The target was an archaeal protein from a Candidatus Bathyarchaeota archaeon, containing a cupin domain of the sugar 3,4-ketoisomerase QdtA type. Its binding site was a largely hydrophobic surface of strands and loops, with several charged residues.

Target sequence: MQVKVITMEPRKEPVKLIIDDRGFLSQIFDGKNDKITFNGLDYLELPKIRRIYLVGNFSKNIIRGMHYHEKEWKYFFVIKGSAKFVVSPEDKPTEKTKIFVLSDKKPEVLIVPPKNYNGWKALEEGTLILGMSNFSLEESLKDDKRIPVTNFLDLFKVKSM

Starting minibinder, 87 residues: SSYTLVNLFLYETKKGAQKLIVIVFDFTDEGVSMRVFNFQFGSDNEPWLFTDEDFRRAFELAQELHREGKSPEEIQRRLREFLESLI

Predicted complex (target, then binder):
């Protein structure tokens, strides 16, 4: 059996807000472009979703991670609030380690390919994250390596502006 | 008190693309807001499950139930029933 291997770097993609009805629908409606797609001609087709979950934190001080998967793809979308994600191919920070901030103020999906340590911290209380994966829970648990966040703690600190 | 309700619809198109519709309702003392996000995996030009009018009707239902003081559980049940009735 031949299996196509899809690889890419972790990255964010914009997500168009279709409707924001906080008062007046007509002010944010664009009848020309009602859907969000990942351009099928510009990149490899992403693996389909087989699991969707919601995750929140009881406190913004909580860091979740680090998780590492050999084969599983994960996609993260912040429904409410904001969060910092740290994504690294190595179990310690290197020049390839990336930091992404996602917020409901600028909708984006974070794409985390396999073979990346990943973790996140909410930046506001009440942050709600939609997690999506091409693996069922059972498959994910069989492909889940975890390490403490210790090597990445400095990257999760919120810096004064 | 404030809270958020999320409705998800995941399906495959005839050409094998996968579509996910995320409908987010935020409830506060000030009122209700609704946001809709469409995710598509793979190329496809089929219409999405819900029209803008369908979303407007769902939003109006959420607003009415909130004004009536219905519980979050009842509002979610009613919203899910309405949206499912359209497919």
């Amino acid at each position: 059996m031949q299996v196509k291997v899809i690889t890419m770097e972790p990255r964010k993609e914009p997500v168009k807000l279709i409707i924001d009805d906080r008062g007046f629908l007509s002010q944010i409606f664009d009848g020309k472009n009602d859907k969000i797609t990942f351009n099928g001609l510009d990149y490899l087709e992403l693996p389909k979703i087989r699991r969707i979950y919601l995750v929140g934190n009881f406190s913004k001080n909580i860091i979740r991670g680090m998780h590492y998967h050999e084969k599983e793809w994960k996609y993260f979308f912040v429904i409410k609030g904001s969060a910092k994600f740290v994504v690294s191919p190595e179990d310690k920070p290197t020049e390839k380690t990336k930091i992404f901030v996602l917020s409901d103020k600028k909708p984006e999906v974070l794409i985390v390919p396999p073979k990346n340590y990943n973790g996140w911290k909410a930046l506001e209380e009440g942050t709600l994250i939609l997690g999506m994966s091409n693996f069922s829970l059972e498959e994910s648990l069989k492909d889940d390596k975890r390490i403490p966040v210790t090597n990445f703690l400095d990257l999760f600190k919120v810096k004064s502006m | 008190s404030s809270y958020t309700l999320v409705n998800l619809f995941l399906y495959e198109t005839k050409k094998g693309a996968q579509k996910l519709i995320v409908i987010v309702f935020d409830f506060t003392d000030e009122g209700v807001s609704m946001r809709v996000f469409n995710f598509q995996f793979g190329s496809d030009n089929e219409p999405w499950l819900f029209t803008d009018e369908d979303f407007r009707r769902a939003f109006e239902l959420a607003q009415e139930l909130h004004r009536e003081g219905k519980s979050p559980e009842e509002i979610q049940r009613r919203l899910r029933e309405f949206l499912e009735s359209l497919i």

At the start, the binder's third strand formed backbone hydrogen bonds with target Ile18, Ile19 and Asp21, while its first two strands reached target Lys48, Ile52, Ile79 and Lys80. None of these binders was made or assayed; all structures and effects on binding were computed. Each round altered the current lead, initially the starting design.

## Round 1: position 20

Leu20Tyr sent computed binding sharply down. In the binder's second strand, leucine had rested against target Ile52; with tyrosine, the binder could not be placed reliably. The larger side chain may not have fitted, and leucine stayed.

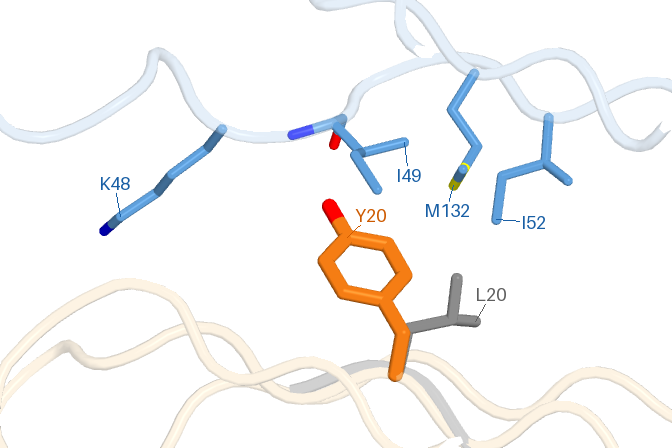
Leu20Tyr overlaid on the earlier pose, with the old side chain gray, the new one orange, and target Lys48, Ile49, Ile52 and Met132 blue. Dashes in these pictures mark polar contacts in a single prediction; a bond that most other predictions lack is treated as absent in the text.

## Round 2: position 24

Val24Trp came out behind in the prediction and was dropped. This second-strand valine had touched target Ile79. Tryptophan also reached target Leu54 and Leu128, but the binder sat differently, suggesting that the ring's bulk disturbed the wider fit.

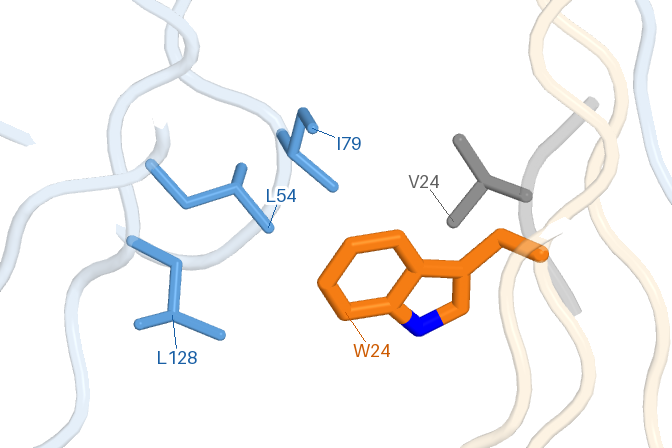
Val24Trp with target Leu54, Ile79 and Leu128.

## Round 3: position 4

Thr4Trp left predicted affinity about level and was not kept. The first strand traded a hydrogen bond to target Lys80 for packing against Lys80 and Leu128. The binder shifted and its Val6 left target Ile79, so gains and losses may have cancelled.

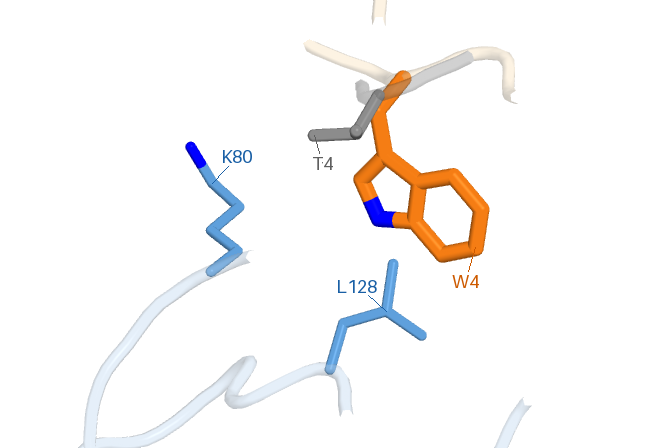
Thr4Trp beside target Lys80 and Leu128.

## Round 4: position 39

With Phe39Tyr, the modelled interaction got much weaker. The third-strand phenylalanine had nestled among target Val15, Phe77 and Val109, whereas the variant had no dependable placement. Burying a hydroxyl among nonpolar groups was probably costly. Phenylalanine remained.

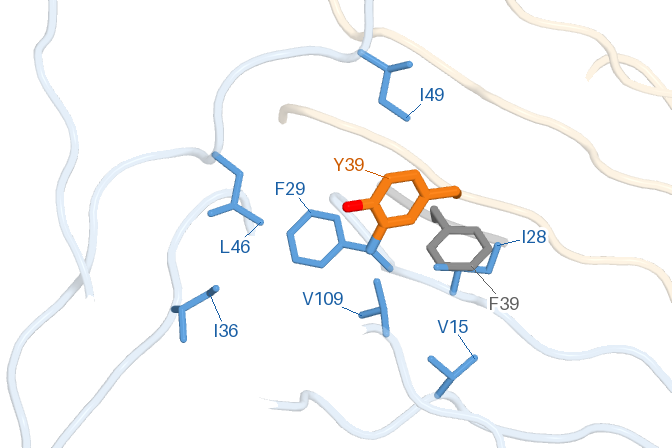
Phe39Tyr with target residues including Val15, Ile28 and Val109.

## Round 5: positions 4, 18 and 37

Thr4Tyr, Gln18Trp and Phe37Thr together made predicted affinity fall steeply and were discarded. Binder Thr4 and Gln18 had hydrogen-bonded to target Lys80 and Ile49, respectively, and binder Phe37 had lain against target Val15, Leu17, Phe77 and Pro107. No trustworthy complex emerged, and no single change could be blamed.

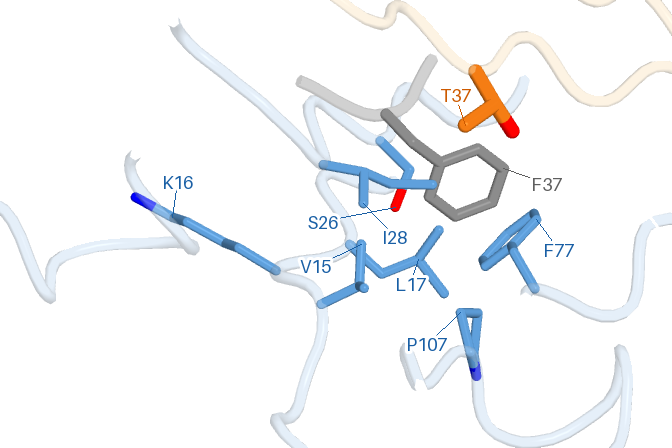
Phe37Thr amid target Val15, Leu17, Phe77 and Pro107.

## Round 6: positions 37, 40 and 48

Phe37Asp, Gln40Ser and Trp48Thr came out far behind in the prediction, so the current lead stood. The binder lay differently, with aspartate against target Ile28 and Phe77. Binder Gln40 and Trp48 had lacked steady contacts, making charge in a hydrophobic patch the likeliest cause, though it was not isolated.

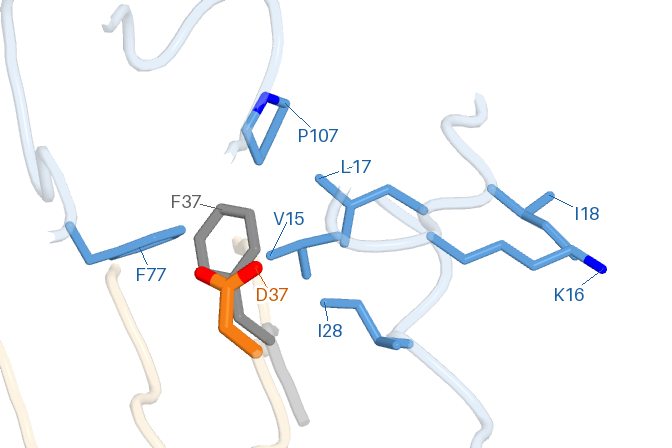
Phe37Asp near target Val15, Leu17, Ile28 and Phe77.

## Round 7: positions 32, 33 and 35

After Val32Thr, Ser33Tyr and Arg35Tyr, computed binding went down. Binder position 33 moved from target Arg22 to Gly23, which the new threonine also grazed. Binder position 35 exchanged target Leu17 and a hydrogen bond to Ile79 for Leu25. Backbone bonds to target Ile18 and Asp21 vanished, suggesting loosened strand pairing. None was retained.

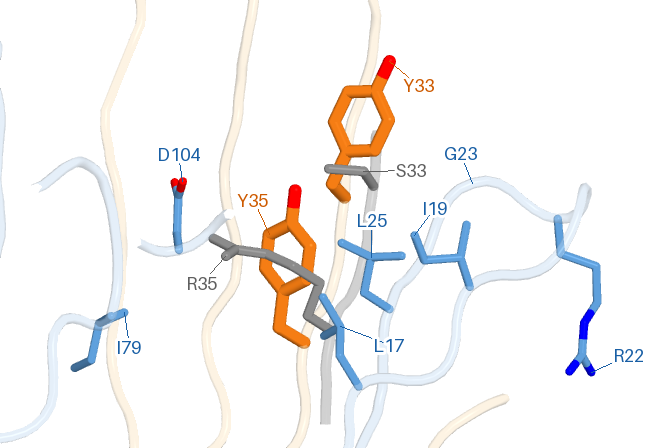
Arg35Tyr and Ser33Tyr with target Leu17, Arg22, Gly23, Leu25 and Ile79.

## Round 8: position 48

Trp48Leu left the modelled interaction essentially unchanged. This loop tryptophan had no consistent partner, while leucine met target Phe29 as the binder shifted. The added contact brought no evident benefit, and tryptophan stayed.

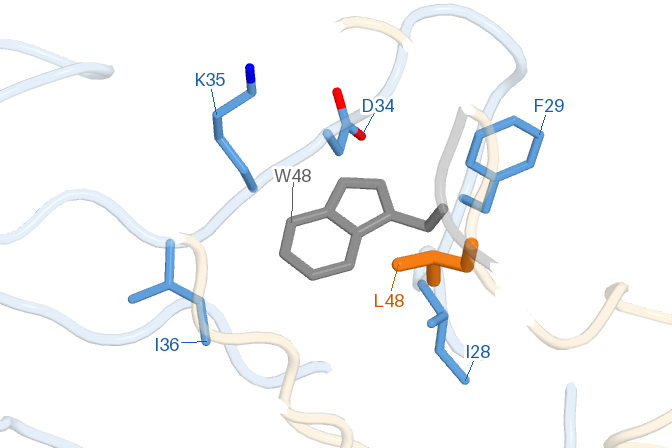
Trp48Leu near target Ile28, Phe29 and Ile36.

## Round 9: positions 34, 37 and 41

With Met34Lys, Phe37Leu and Phe41Lys, predicted affinity fell a long way, and the set was rejected. Binder Met34 had paired with target Asp21, and binder Phe41 had contacted target Leu46, Ile49 and Tyr75. The variant's placement was uncertain; losing aromatic rings and bringing lysine to a nonpolar surface plausibly contributed.

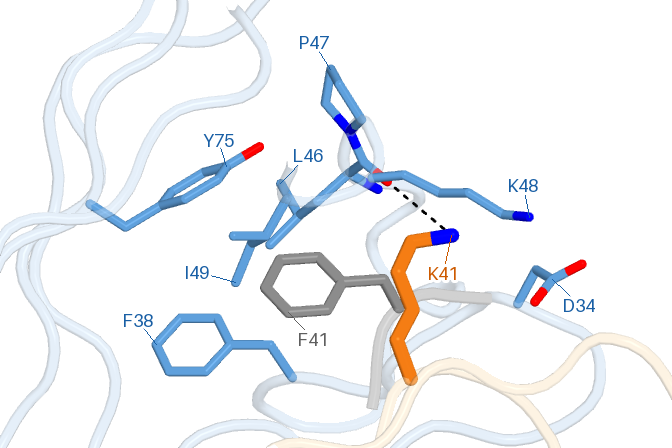
Phe41Lys with target Leu46, Ile49 and Tyr75.

## Round 10: positions 18, 33 and 34

Gln18Tyr, Ser33Asp and Met34Lys made the modelled interaction far weaker and were abandoned. Glutamine had engaged target Lys48 and Ile49, serine target Arg22, and methionine the backbone of target Asp21. Without a credible new arrangement, the contacts could not show which change mattered.

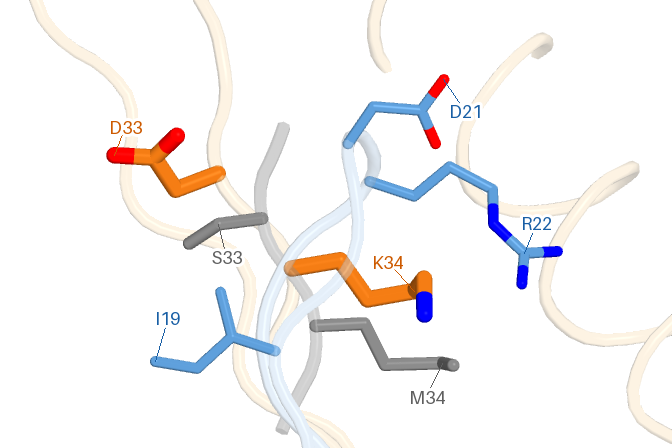
Met34Lys and Ser33Asp beside target Ile19, Asp21 and Arg22.

## Round 11: positions 12, 37 and 45

Glu12Ala, Phe37Leu and Asn45His drove computed binding far down and were not adopted. Alanine removed the salt bridge to target Lys48, leucine only brushed target Ile36 and Phe77, and loop position 45 remained unengaged. Binder Leu10 gained target Ile52, apparently too little to offset losses that extended to target Asp21, Arg22 and Ile79.

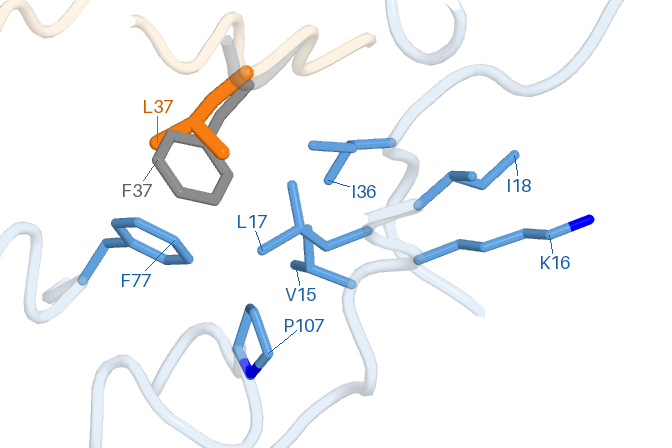
Phe37Leu with target Val15, Leu17, Ile36 and Phe77.

## Round 12: positions 18, 39 and 59

The combination of Gln18Glu, Phe39Pro and Phe59Leu finished far behind the current lead in the prediction and was dropped. Its binding geometry was unresolved. Proline lacks both an aromatic ring and a backbone NH, so it may have disrupted the third strand. Altering binder Gln18 near target Lys48, or the helix's Phe59 against target Asp21, could also have mattered.

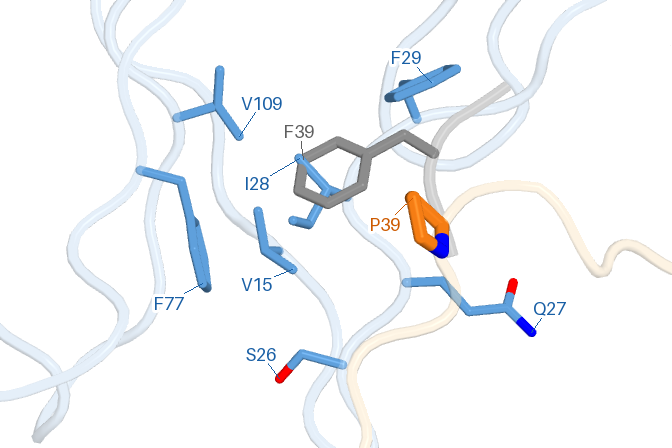
Phe39Pro near target Val15, Phe77 and Val109.

## Round 13: position 18

Gln18Leu alone made predicted affinity fall sharply. Glutamine had lain along target Lys48 and Ile49 and hydrogen-bonded to the latter's backbone. A leucine side chain cannot make that bond, which may explain why no convincing complex appeared. Glutamine was retained.

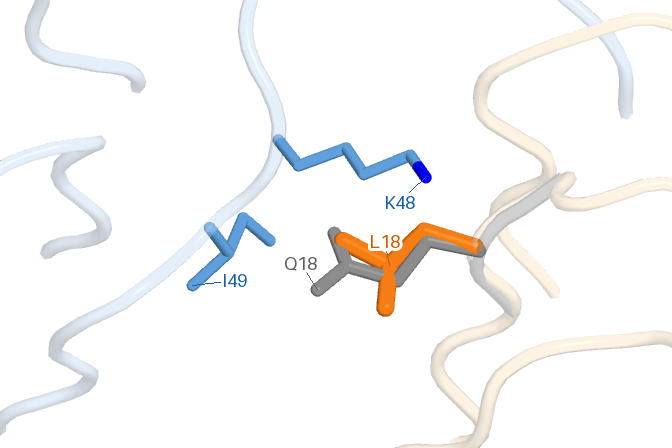
Gln18Leu overlaid on the earlier pose, with target Lys48 and Ile49.

## Round 14: position 37

Under Phe37Arg, the modelled interaction got weaker, and the current lead held. Of the ring's partners, arginine kept only target Phe77. The binder shifted, losing backbone bonds to target Ile18 and Asp21, which suggested that aromatic packing here supported the strand pairing.

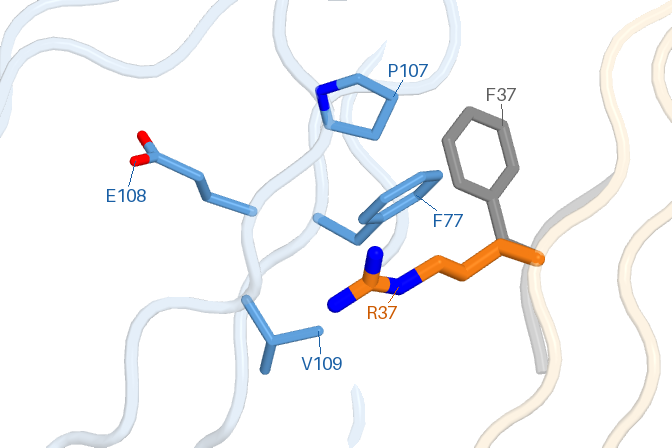
Phe37Arg, with the old binder overlaid on the new pose, beside target Phe77, Pro107, Glu108 and Val109.

## Round 15: positions 37, 38 and 52

Phe37Tyr, Asn38Gly and Asp52Ala came out ahead in the prediction, and this variant became the current lead. Tyrosine preserved the packing against target Val15, Leu17, Phe77 and Pro107. Asparagine had leaned on target Ile18, whereas glycine only skimmed it and nearby residues. In the helix, position 52 swapped a glancing contact with target Ile19 for one with Ile28. The binder shifted, perhaps settling more comfortably, but the contacts singled out no cause.

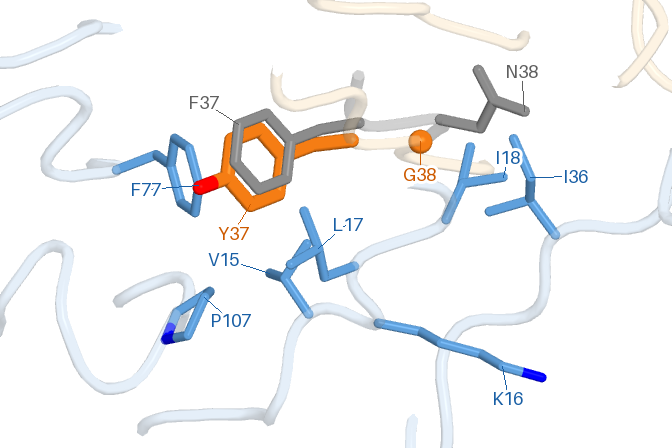
Phe37Tyr and Asn38Gly with target Val15, Leu17, Ile18, Phe77 and Pro107.

## Round 16: position 43

With Ser43Pro, predicted affinity rose, and the change joined the current lead. The loop serine had scarcely reached target Tyr43, whereas proline packed against it. Proline's ring suits aromatic surfaces and may also have steadied the loop.

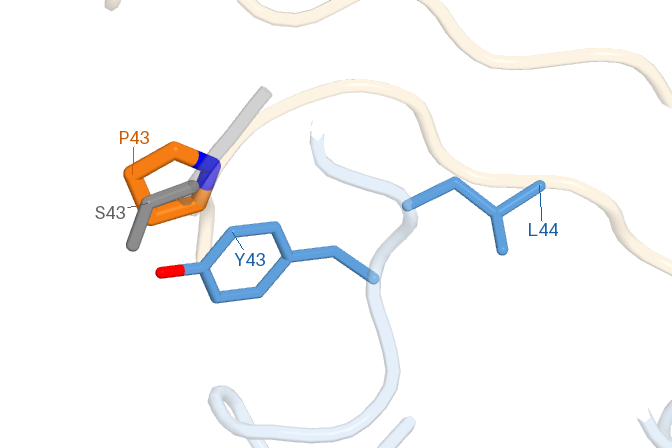
Ser43Pro beside target Tyr43 and Leu44.

## Round 17: positions 10, 38 and 43

Leu10Val, Gly38Val and Pro43Ala brought computed binding down and were set aside. Binder Leu10 had contacted target Ile49 and Ile52, but the shorter valine only grazed Ile52. Binder Val38 merely brushed target Val15, and alanine lost target Tyr43. Binder Phe59 gained target Phe24, but lost packing, also seen at binder Val36, Phe39 and Gln40, probably outweighed it.

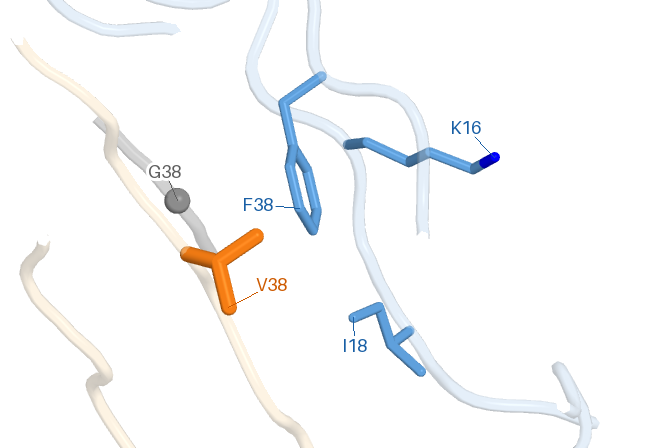
Gly38Val near target Lys16, Ile18 and Phe38.

## Round 18: position 34

Met34Gln kept predicted affinity roughly steady and was not carried forward. The backbone bond to target Asp21 gave way to faint contacts with Ile19, Asp20 and Asp21. Binder Arg35 and Trp48 also lost packing against target Leu17 and Ile36, respectively. These losses did not explain the even result.

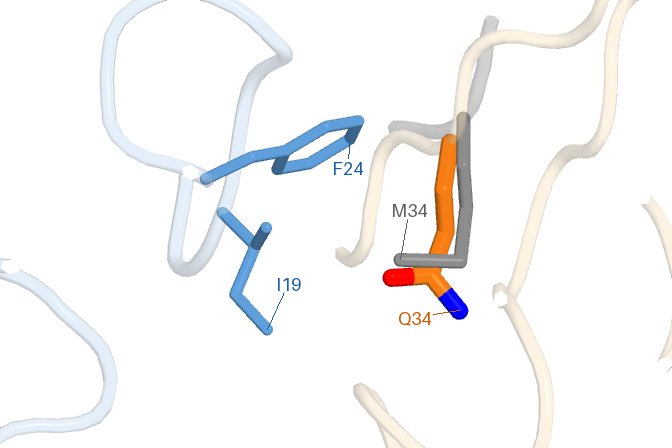
Met34Gln with target Ile19 and Phe24.

## What the predictions favored

The best design came from round 16 and carried Phe37Tyr, Asn38Gly, Ser43Pro and Asp52Ala. It came out far ahead of the start in the prediction, with a confidently modelled interface.

Final sequence: SSYTLVNLFLYETKKGAQKLIVIVFDFTDEGVSMRVYGFQFGPDNEPWLFTAEDFRRAFELAQELHREGKSPEEIQRRLREFLESLI

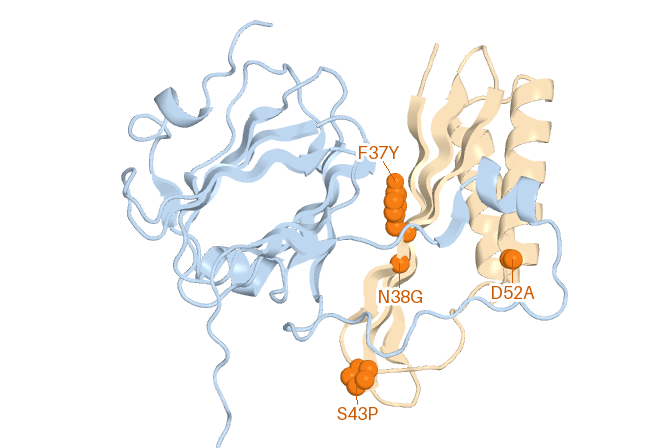
The final complex, with the target pale blue, the binder pale orange, and side chains that differ from the start as orange spheres.

The predictions favored a binder whose third strand and following loop paired with the target's backbone, through positions 34 and 36 at target Ile18, Ile19 and Asp21, and positions 40 and 42 at target Leu44. Along that strand they favored aromatic side chains: phenylalanine or tyrosine at 37, phenylalanine at 39 and, less certainly, at 41. Elsewhere on the binder they preferred hydrogen-bonding glutamine at 18, modest aliphatic residues at 20 and 24, and proline at 43. Support for binder Leu10, Glu12, Gly38 and Ala52 came only from combined changes.

The changes to avoid, by these predictions, were charge or loss of the ring at 37, a hydroxyl at 39, bulky rings at 20 or 24, replacement of Gln18, and combinations that pulled the third strand away from the target's backbone.